# Editing a minibinder against a LolA-like chaperone

The target is a LolA-like outer membrane lipoprotein chaperone from Nitrosophilus: MKIYITLFFIFTQLFAQIEINSFKSEFIQTIKDSSKKNISYYGKIYFRKPLKILWRYEKPIKKDIYIIGEKVVIVEPELEQVTISKYSDVNNIINILKGAQKITKNLYKAKYNDQKFLIYLDNEGNLKKIKFKDRFEKDVEILFLNPKQNIDIEDNIFEIVIDPSFDIIYN

The starting design is a 79-residue minibinder: MKIEFYIEDGKYYYPYYSEEFGFFPSYIELDEEEYREFVREEVKRLLKSGNKRRLEKYVKFFSKYNGIFLEVLKEVLEE

Modelled complex:
């Protein structure tokens, strides 16, 4: 009886989830071809459970990608357009972190939509890096800089403000 | 298909993303002929839509990087 309780506790420790309920960070996303050249995108990410996500790409191009519930809104200021889509099952970084399994100290593995992800934490338990292969078999690395976890994130960050002059595209 | 691009070191970079919408955007590297084909399909789509305002915004945007969008637009209009 006591042995099973102890083993059960140890077993749940080995499969403990990453607990990030809100997140704010700068990021560098690097995509590497096997042949050599790195392509890097710079921006900021914000998310808050259950499902409010903003990827704000700032360089080399500007693009905001909002995922809020079933609604996905992509704002492309340089094209002066907004694309609005609805999907019944749009979960990405939140679901990937939810399904992560610990491999060793500060390294987790996750699988979402048949894609495999490596998730790295720093020694303080902050999200540091995510690595995966994209659908074109390129190596992708997202490095998080100055991450802030489980803090209050004002809801107005997730408010979609659309310049009235932008073209609106419904998908 | 959505068109976003920039030119670095004489190559065309076309951002592509799936239904996961930008959580893991990807990019493909294109030579000029491949890029012209993507632009041609987008030009045809824009002309078919009849949305003149959006076409003007695309011309304005792409002209910052190269003349290919305008060249292809002229070619399609002459067909």

The site centers on the target's sheet, where I96, F117, F132 and I142 form a hydrophobic pocket that initially holds binder F24. The binder's strands also meet target I39, Y41, K63 and D134, while its second helix faces an acidic patch around target E80 and D167.

All structures and binding effects described here are computed predictions, not measurements. Each round edits the current lead, which at first is the starting design.

## Round 1: I3T, E19R, S26K, F61Y

With I3T, E19R, S26K and F61Y on the binder, predicted binding goes down. The variant has no reliable placement, so only the old contacts can guide us. Binder S26, in strand 3, hydrogen-bonds to target D134, and lysine may be too long to do the same despite its complementary charge. The other edits could also contribute.

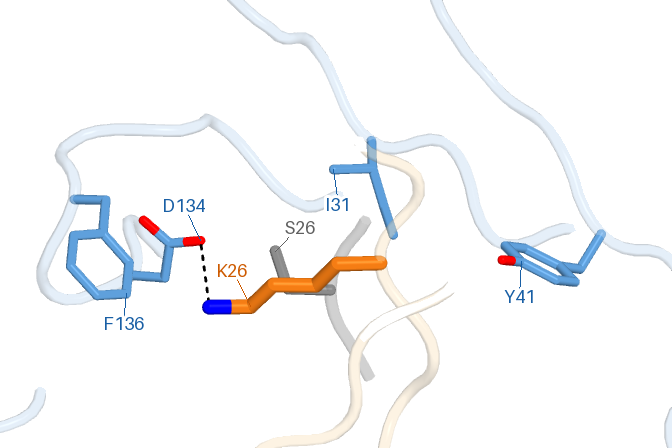
S26K near target I31, Y41, D134 and F136, with the old side chain gray, the new one orange and target residues blue. Each close-up shows one of several predicted models, with close polar atoms joined by dashes; the description keeps to bonds found in a majority of the models.

## Round 2: Y13L, E20Y, F24L, Y27L

Together, Y13L, E20Y, F24L and Y27L are predicted to preserve affinity, and the current lead stays. Binder L24 trades the pocket for target W55 and Y57, while Y20 reaches target N91 and R135. Leucines 13 and 27 retain hydrophobic contacts, though the latter cannot hydrogen-bond to target Y41. Gains and losses may cancel.

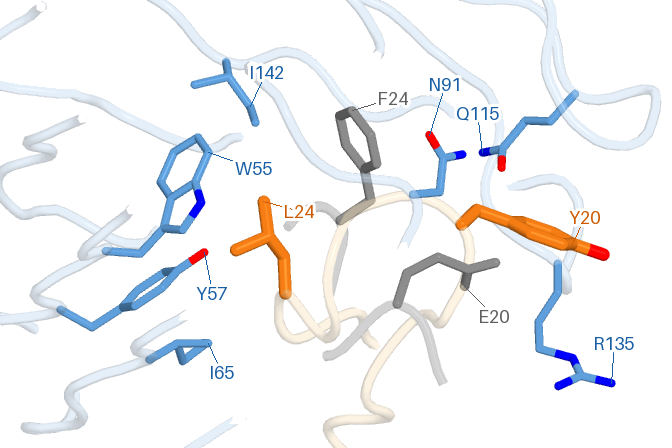
F24L and E20Y with target W55, Y57, N91 and R135.

## Round 3: K2R, I3A, Y6M, F21L

In the K2R, I3A, Y6M, F21L mutant, modelled binding is about the same, and nothing is kept. Binder positions 2 and 6 let go of target T83 and P60. In the loop between strands 2 and 3, L21 finds target F132 where F21 had no stable partner, perhaps compensating.

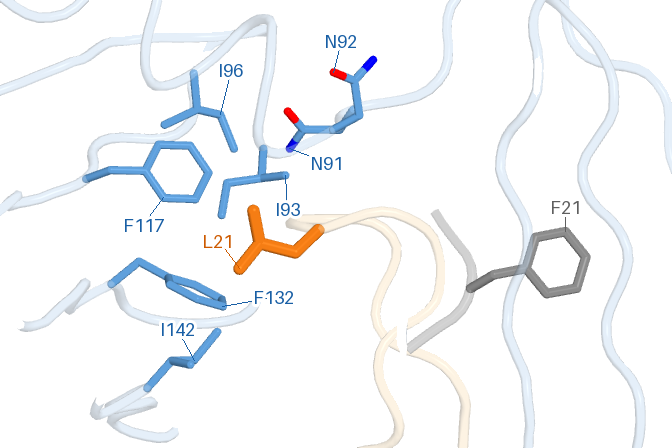
F21L near target I93, I96 and F132, with the old binder superposed on the new pose.

## Round 4: K2V, D9Y, Y13Q, R54L

The K2V, D9Y, Y13Q, R54L variant has lower predicted affinity than the current lead. It cannot be placed with confidence. The edits remove the charges that pair binder D9 with target K37 and binder R54 with target D167, a plausible cost that I cannot separate from the other changes.

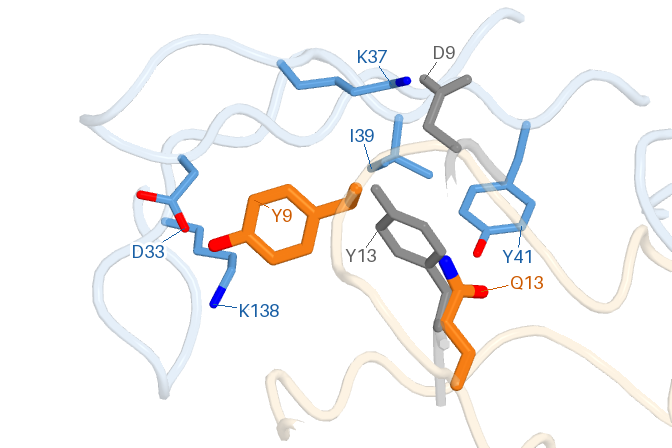
D9Y and Y13Q near target K37, I39 and Y41, with the variant superposed on the earlier pose.

## Round 5: G22V, K64I

Under G22V and K64I, computed binding is worse, and the pose is uncertain. In the current lead these residues only graze target W55 and E78, so contacts explain little. A β-branched valine may strain the loop at position 22.

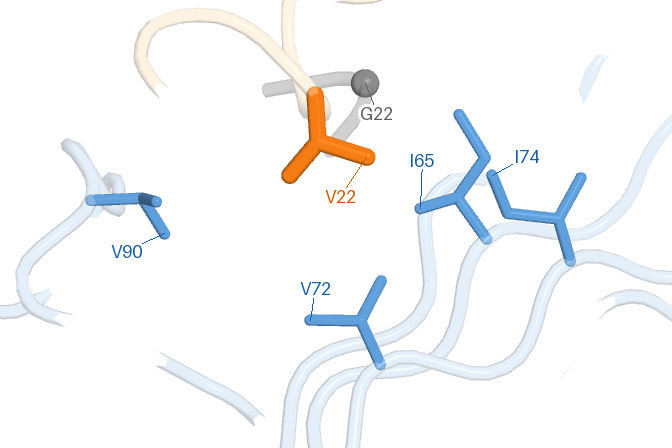
G22V with target I65, V72, I74 and V90.

## Round 6: F24M, K57E

The bottom line on F24M and K57E is poorer predicted binding, with no dependable pose. Methionine replaces the ring in the pocket, though leucine was tolerated there in round 2. I am more suspicious of reversing the charge of binder K57, which forms a salt bridge from helix 2 to target E80.

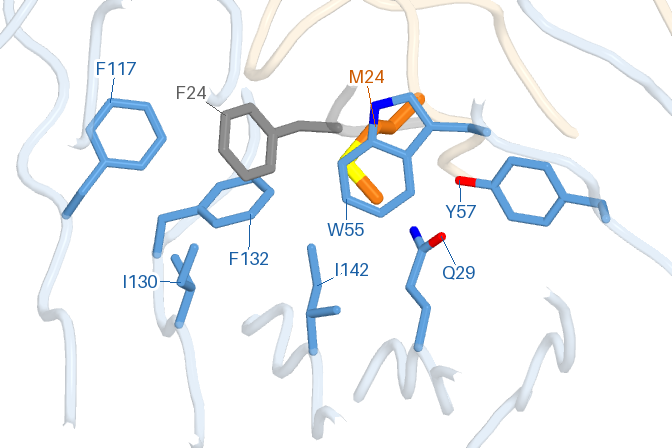
F24M among target W55, F117, F132 and I142.

## Round 7: Y6L, E8K, F24K, Y27S

Y6L, E8K, F24K and Y27S send predicted binding down, and no convincing complex emerges. F24K puts a charge at a hydrophobic position, and E8K turns attraction to target K37 into likely repulsion. Either could mask the effects of the tyrosine replacements.

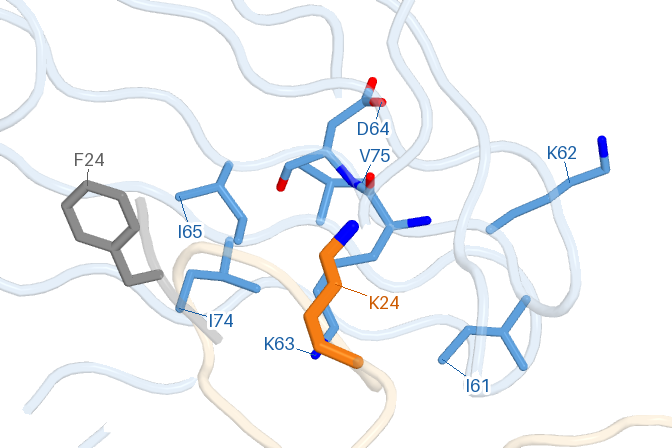
F24K with target I61, K63, I65 and I74, with the variant superposed on the earlier pose.

## Round 8: K60R, F61Y

K60R and F61Y are predicted to leave affinity much as it is, and neither is kept. Binder Y61 rests against target E78 and L79 just as phenylalanine does, suggesting room for the hydroxyl. Binder R60 only brushes target E80.

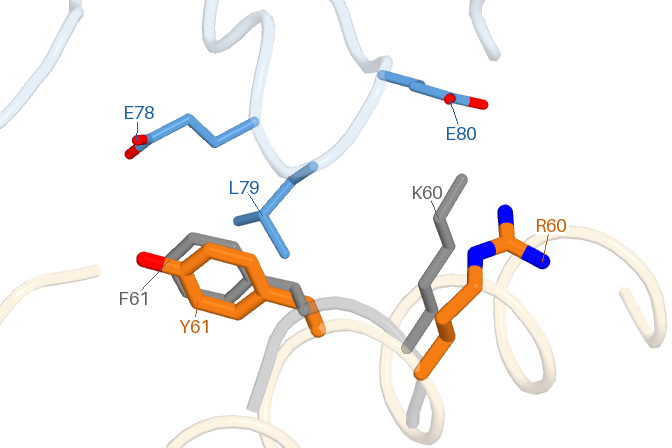
F61Y and K60R beside target E78, L79 and E80.

## Round 9: P15E, F24L

In the P15E, F24L mutant, predicted binding is greatly enhanced, and it becomes the current lead. Binder P15, in strand 2, had no lasting contact, whereas glutamate hydrogen-bonds to target Y41 and pairs with target K63, despite nearby target E76. The pose shifts, with binder L24 leaving the pocket for target W55 and Y57, and binder Y16 and Y17 gaining hydrogen bonds to target D134 and E76.

F24L also appeared in the neutral round 2, which hints at P15E without isolating it. Removing a proline may additionally regularize the strand.

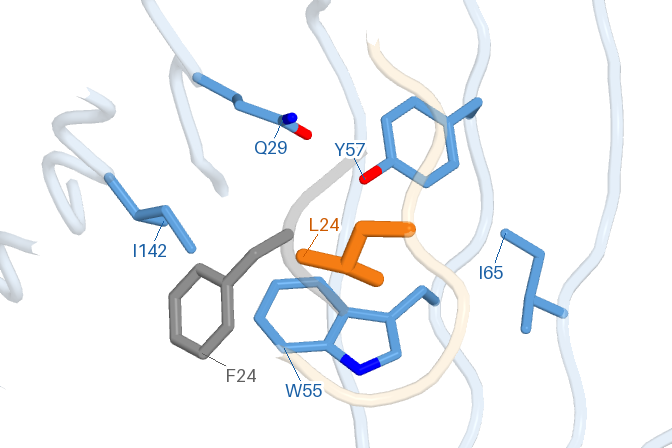
F24L near target W55, Y57 and I65, with the old binder superposed on the new pose.

## Round 10: E15V, P25F

For the E15V, P25F variant, computed affinity falls far below the current lead's. Valine cannot make glutamate's polar links to target Y41 and K63. In strand 3, binder F25 loses proline's fit against target Y41 and Y57 and its backbone hydrogen bond to target Q29. The binder shifts, and either edit could be responsible.

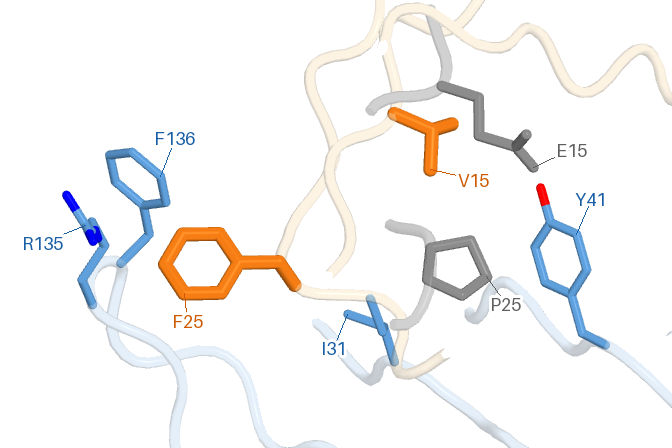
P25F and E15V near target I31, Y41, R135 and F136, with the old binder superposed on the new pose.

## Round 11: K2D, L24P

Under K2D and L24P, binding is expected to be far worse, and the placement is unreliable. Binder K2 has no stable partner here, while L24 lies against target W55 and Y57. Proline removes a backbone NH and may distort strand 3, though the charge reversal could matter too.

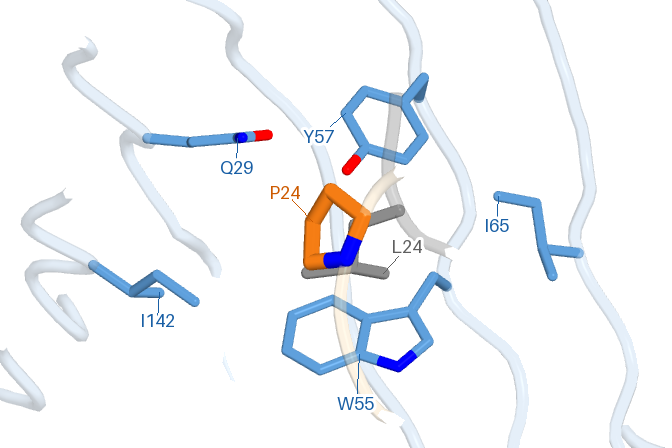
L24P with target Q29, W55 and Y57.

## Round 12: Y13L, R53K

The net result of Y13L and R53K is essentially unchanged predicted binding, so the current lead stands. Binder L13 still covers target I39. Binder K53 gives up arginine's links to target S165 and D167, which suggests they are dispensable.

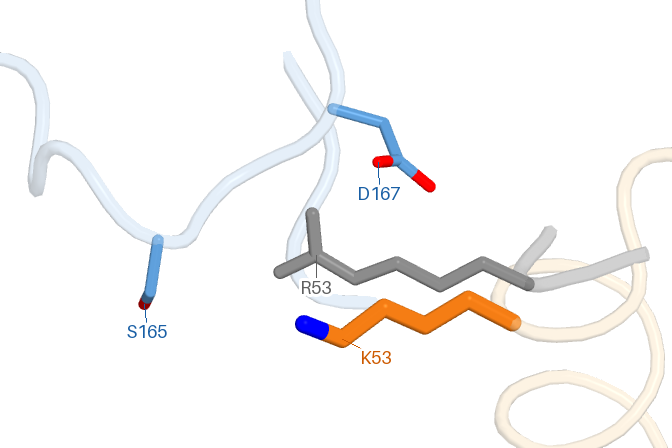
R53K beside target S165 and D167.

## Round 13: E20A, Y27S

With E20A and Y27S, predicted binding goes up sharply, and both are carried forward. Binder A20 keeps the loop's backbone hydrogen bond to target N91 but sheds contacts with target Q115, D134 and R135. Binder S27 stays against target I39 and exchanges target I31 for a hydrogen bond to target Y41. Less bulk, or less negative charge beside target D134, may let the binder seat better.

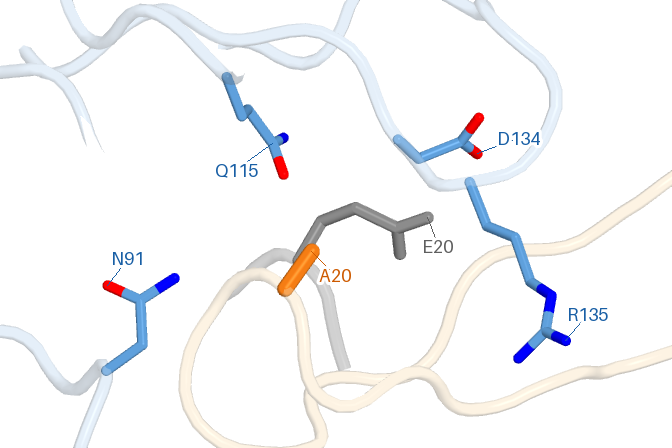
E20A with target N91, Q115, D134 and R135.

## Round 14: K2E, F21H

K2E and F21H are predicted to reduce affinity greatly. By now binder F21 fills the pocket that F24 first held, touching target W55, I93, I96, F117, F132 and I142. The more polar histidine reaches only target F132 and D134. Binder K2 also now pairs with target E76, a salt bridge that glutamate forfeits. Both losses look costly.

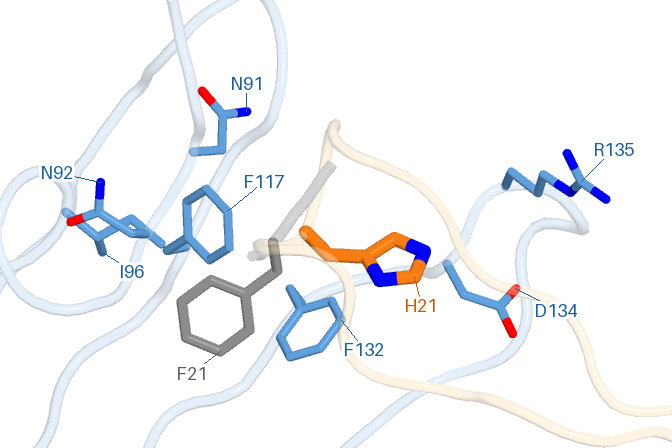
F21H among target I96, F117, F132 and D134.

## Round 15: Y13L, S18M

In the Y13L, S18M mutant, modelled binding is diminished. Y13L keeps its contact with target I39 and has appeared in two neutral rounds, so suspicion falls on strand 2's position 18. Serine there touches target R135, while methionine extends to target F132, D134 and V140. Its bulk may unsettle the fit elsewhere, as binder K2 loses target I74 and T83.

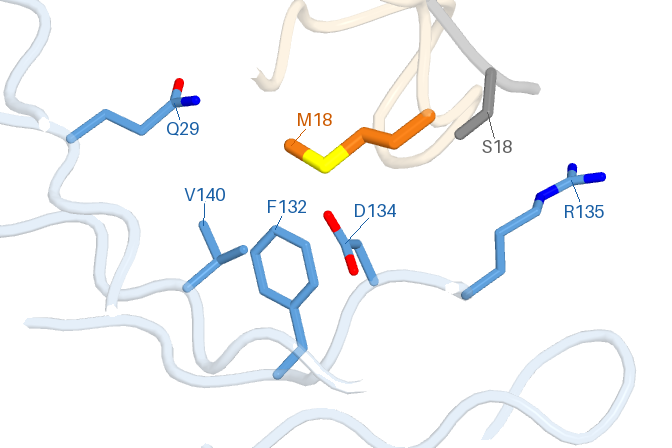
S18M with target F132, D134, R135 and V140.

## Round 16: Y6L, S18D, G22S, F61Y

The Y6L, S18D, G22S, F61Y variant has increased predicted affinity and becomes the current lead. In strand 1, L6 keeps target P60 and adds target Y41 and I61. Binder S22 replaces glycine's backbone link to target N91 with hydrogen bonds to target W55, Y87 and N92. Binder D18 hydrogen-bonds to the backbone of target R135, despite the like charge of target D134, and binder Y61 keeps the old contacts. The richer loop network is an attractive explanation, but no edit is isolated.

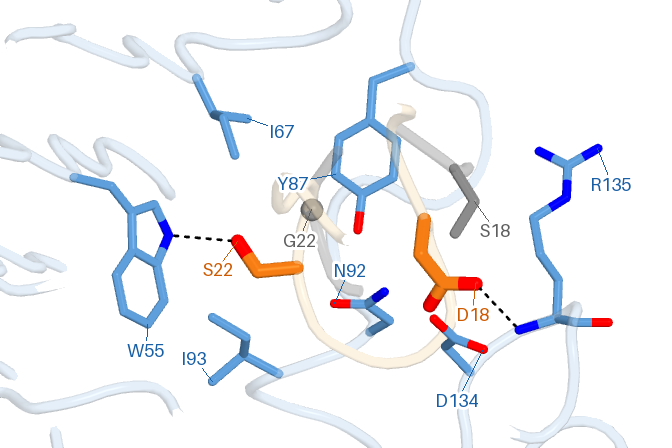
G22S and S18D with target W55, Y87, N92, D134 and R135.

## Round 17: S26E, K57N

Under S26E and K57N, predicted binding is far worse. Binder E26 puts a carboxylate beside target D134, where serine offered a hydrogen bond. Binder N57 reaches the backbone of target L79 but loses lysine's salt bridges to target E80 and D167. Both edits appear to spoil the charge match.

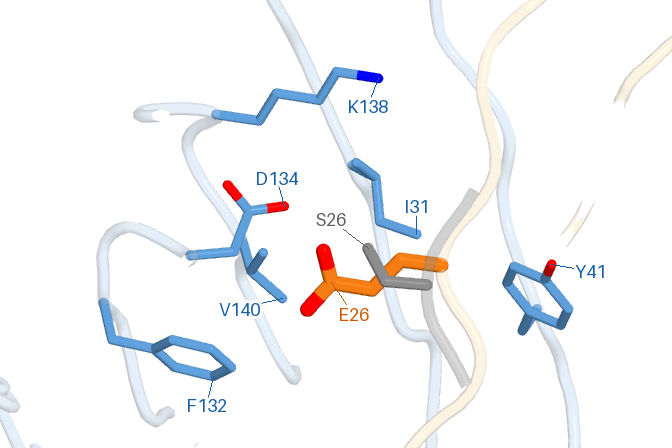
S26E near target I31, D134 and K138.

## Round 18: L6P, R53F

L6P and R53F come out with much poorer predicted binding. Binder P6 loses leucine's contacts with target Y41, P60 and I61 and may disrupt strand 1. Binder F53 still touches target D167, without the salt bridge. Round 12 tolerated losing that bridge, so I suspect the proline, although phenylalanine may carry its own cost.

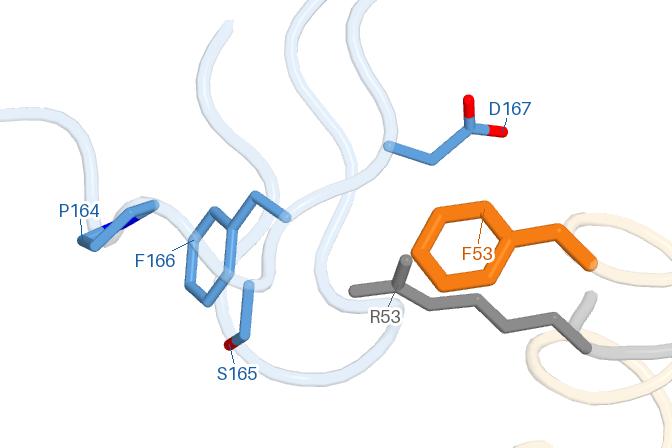
R53F with target P164, S165, F166 and D167.

## The final design

The best design is the round 16 variant, which carries Y6L, P15E, S18D, E20A, G22S, F24L, Y27S and F61Y. It is predicted to bind far better than the starting design, with a confidently modelled interface.

Its sequence is: MKIEFLIEDGKYYYEYYDEAFSFLPSSIELDEEEYREFVREEVKRLLKSGNKRRLEKYVKYFSKYNGIFLEVLKEVLEE

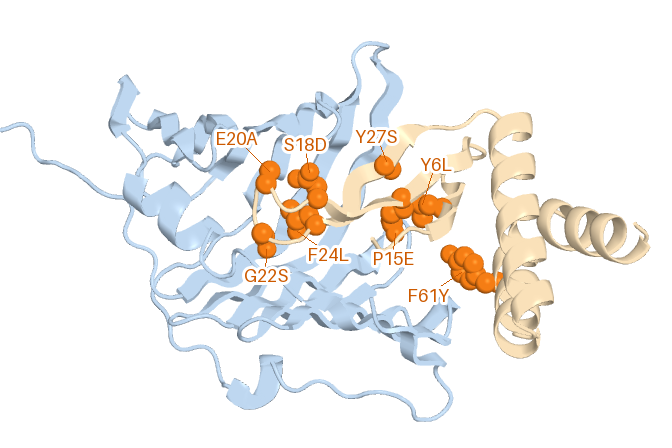
The final complex, with the target pale blue, the binder pale orange and side chains that differ from the start as orange spheres.

## What this target wants

Because the edits came in groups, preferences at single positions are inferences. The predictions favor a binder loop that puts phenylalanine 21 into the hydrophobic pocket, flanked by a small residue at 20 and a small hydrogen-bonding one at 22. Leucine 6, leucine 24 and proline 25 supply nonpolar contact around target Y41, W55, Y57 and P60.

Around that core, they favor glutamate 15 facing target K63 and Y41, serine 26 facing target D134, lysine 2 near target E76, and lysine 57 against target E80 and D167. Binder positions 13, 53 and 61 look more forgiving, accepting tyrosine or leucine, arginine or lysine, and phenylalanine or tyrosine, respectively.

The predictions disfavor variants with proline at strand positions 6 or 24, bulky replacements at 18, 22 or 25, histidine at 21, a long charged side chain at 26, or an acid at 2 or 57.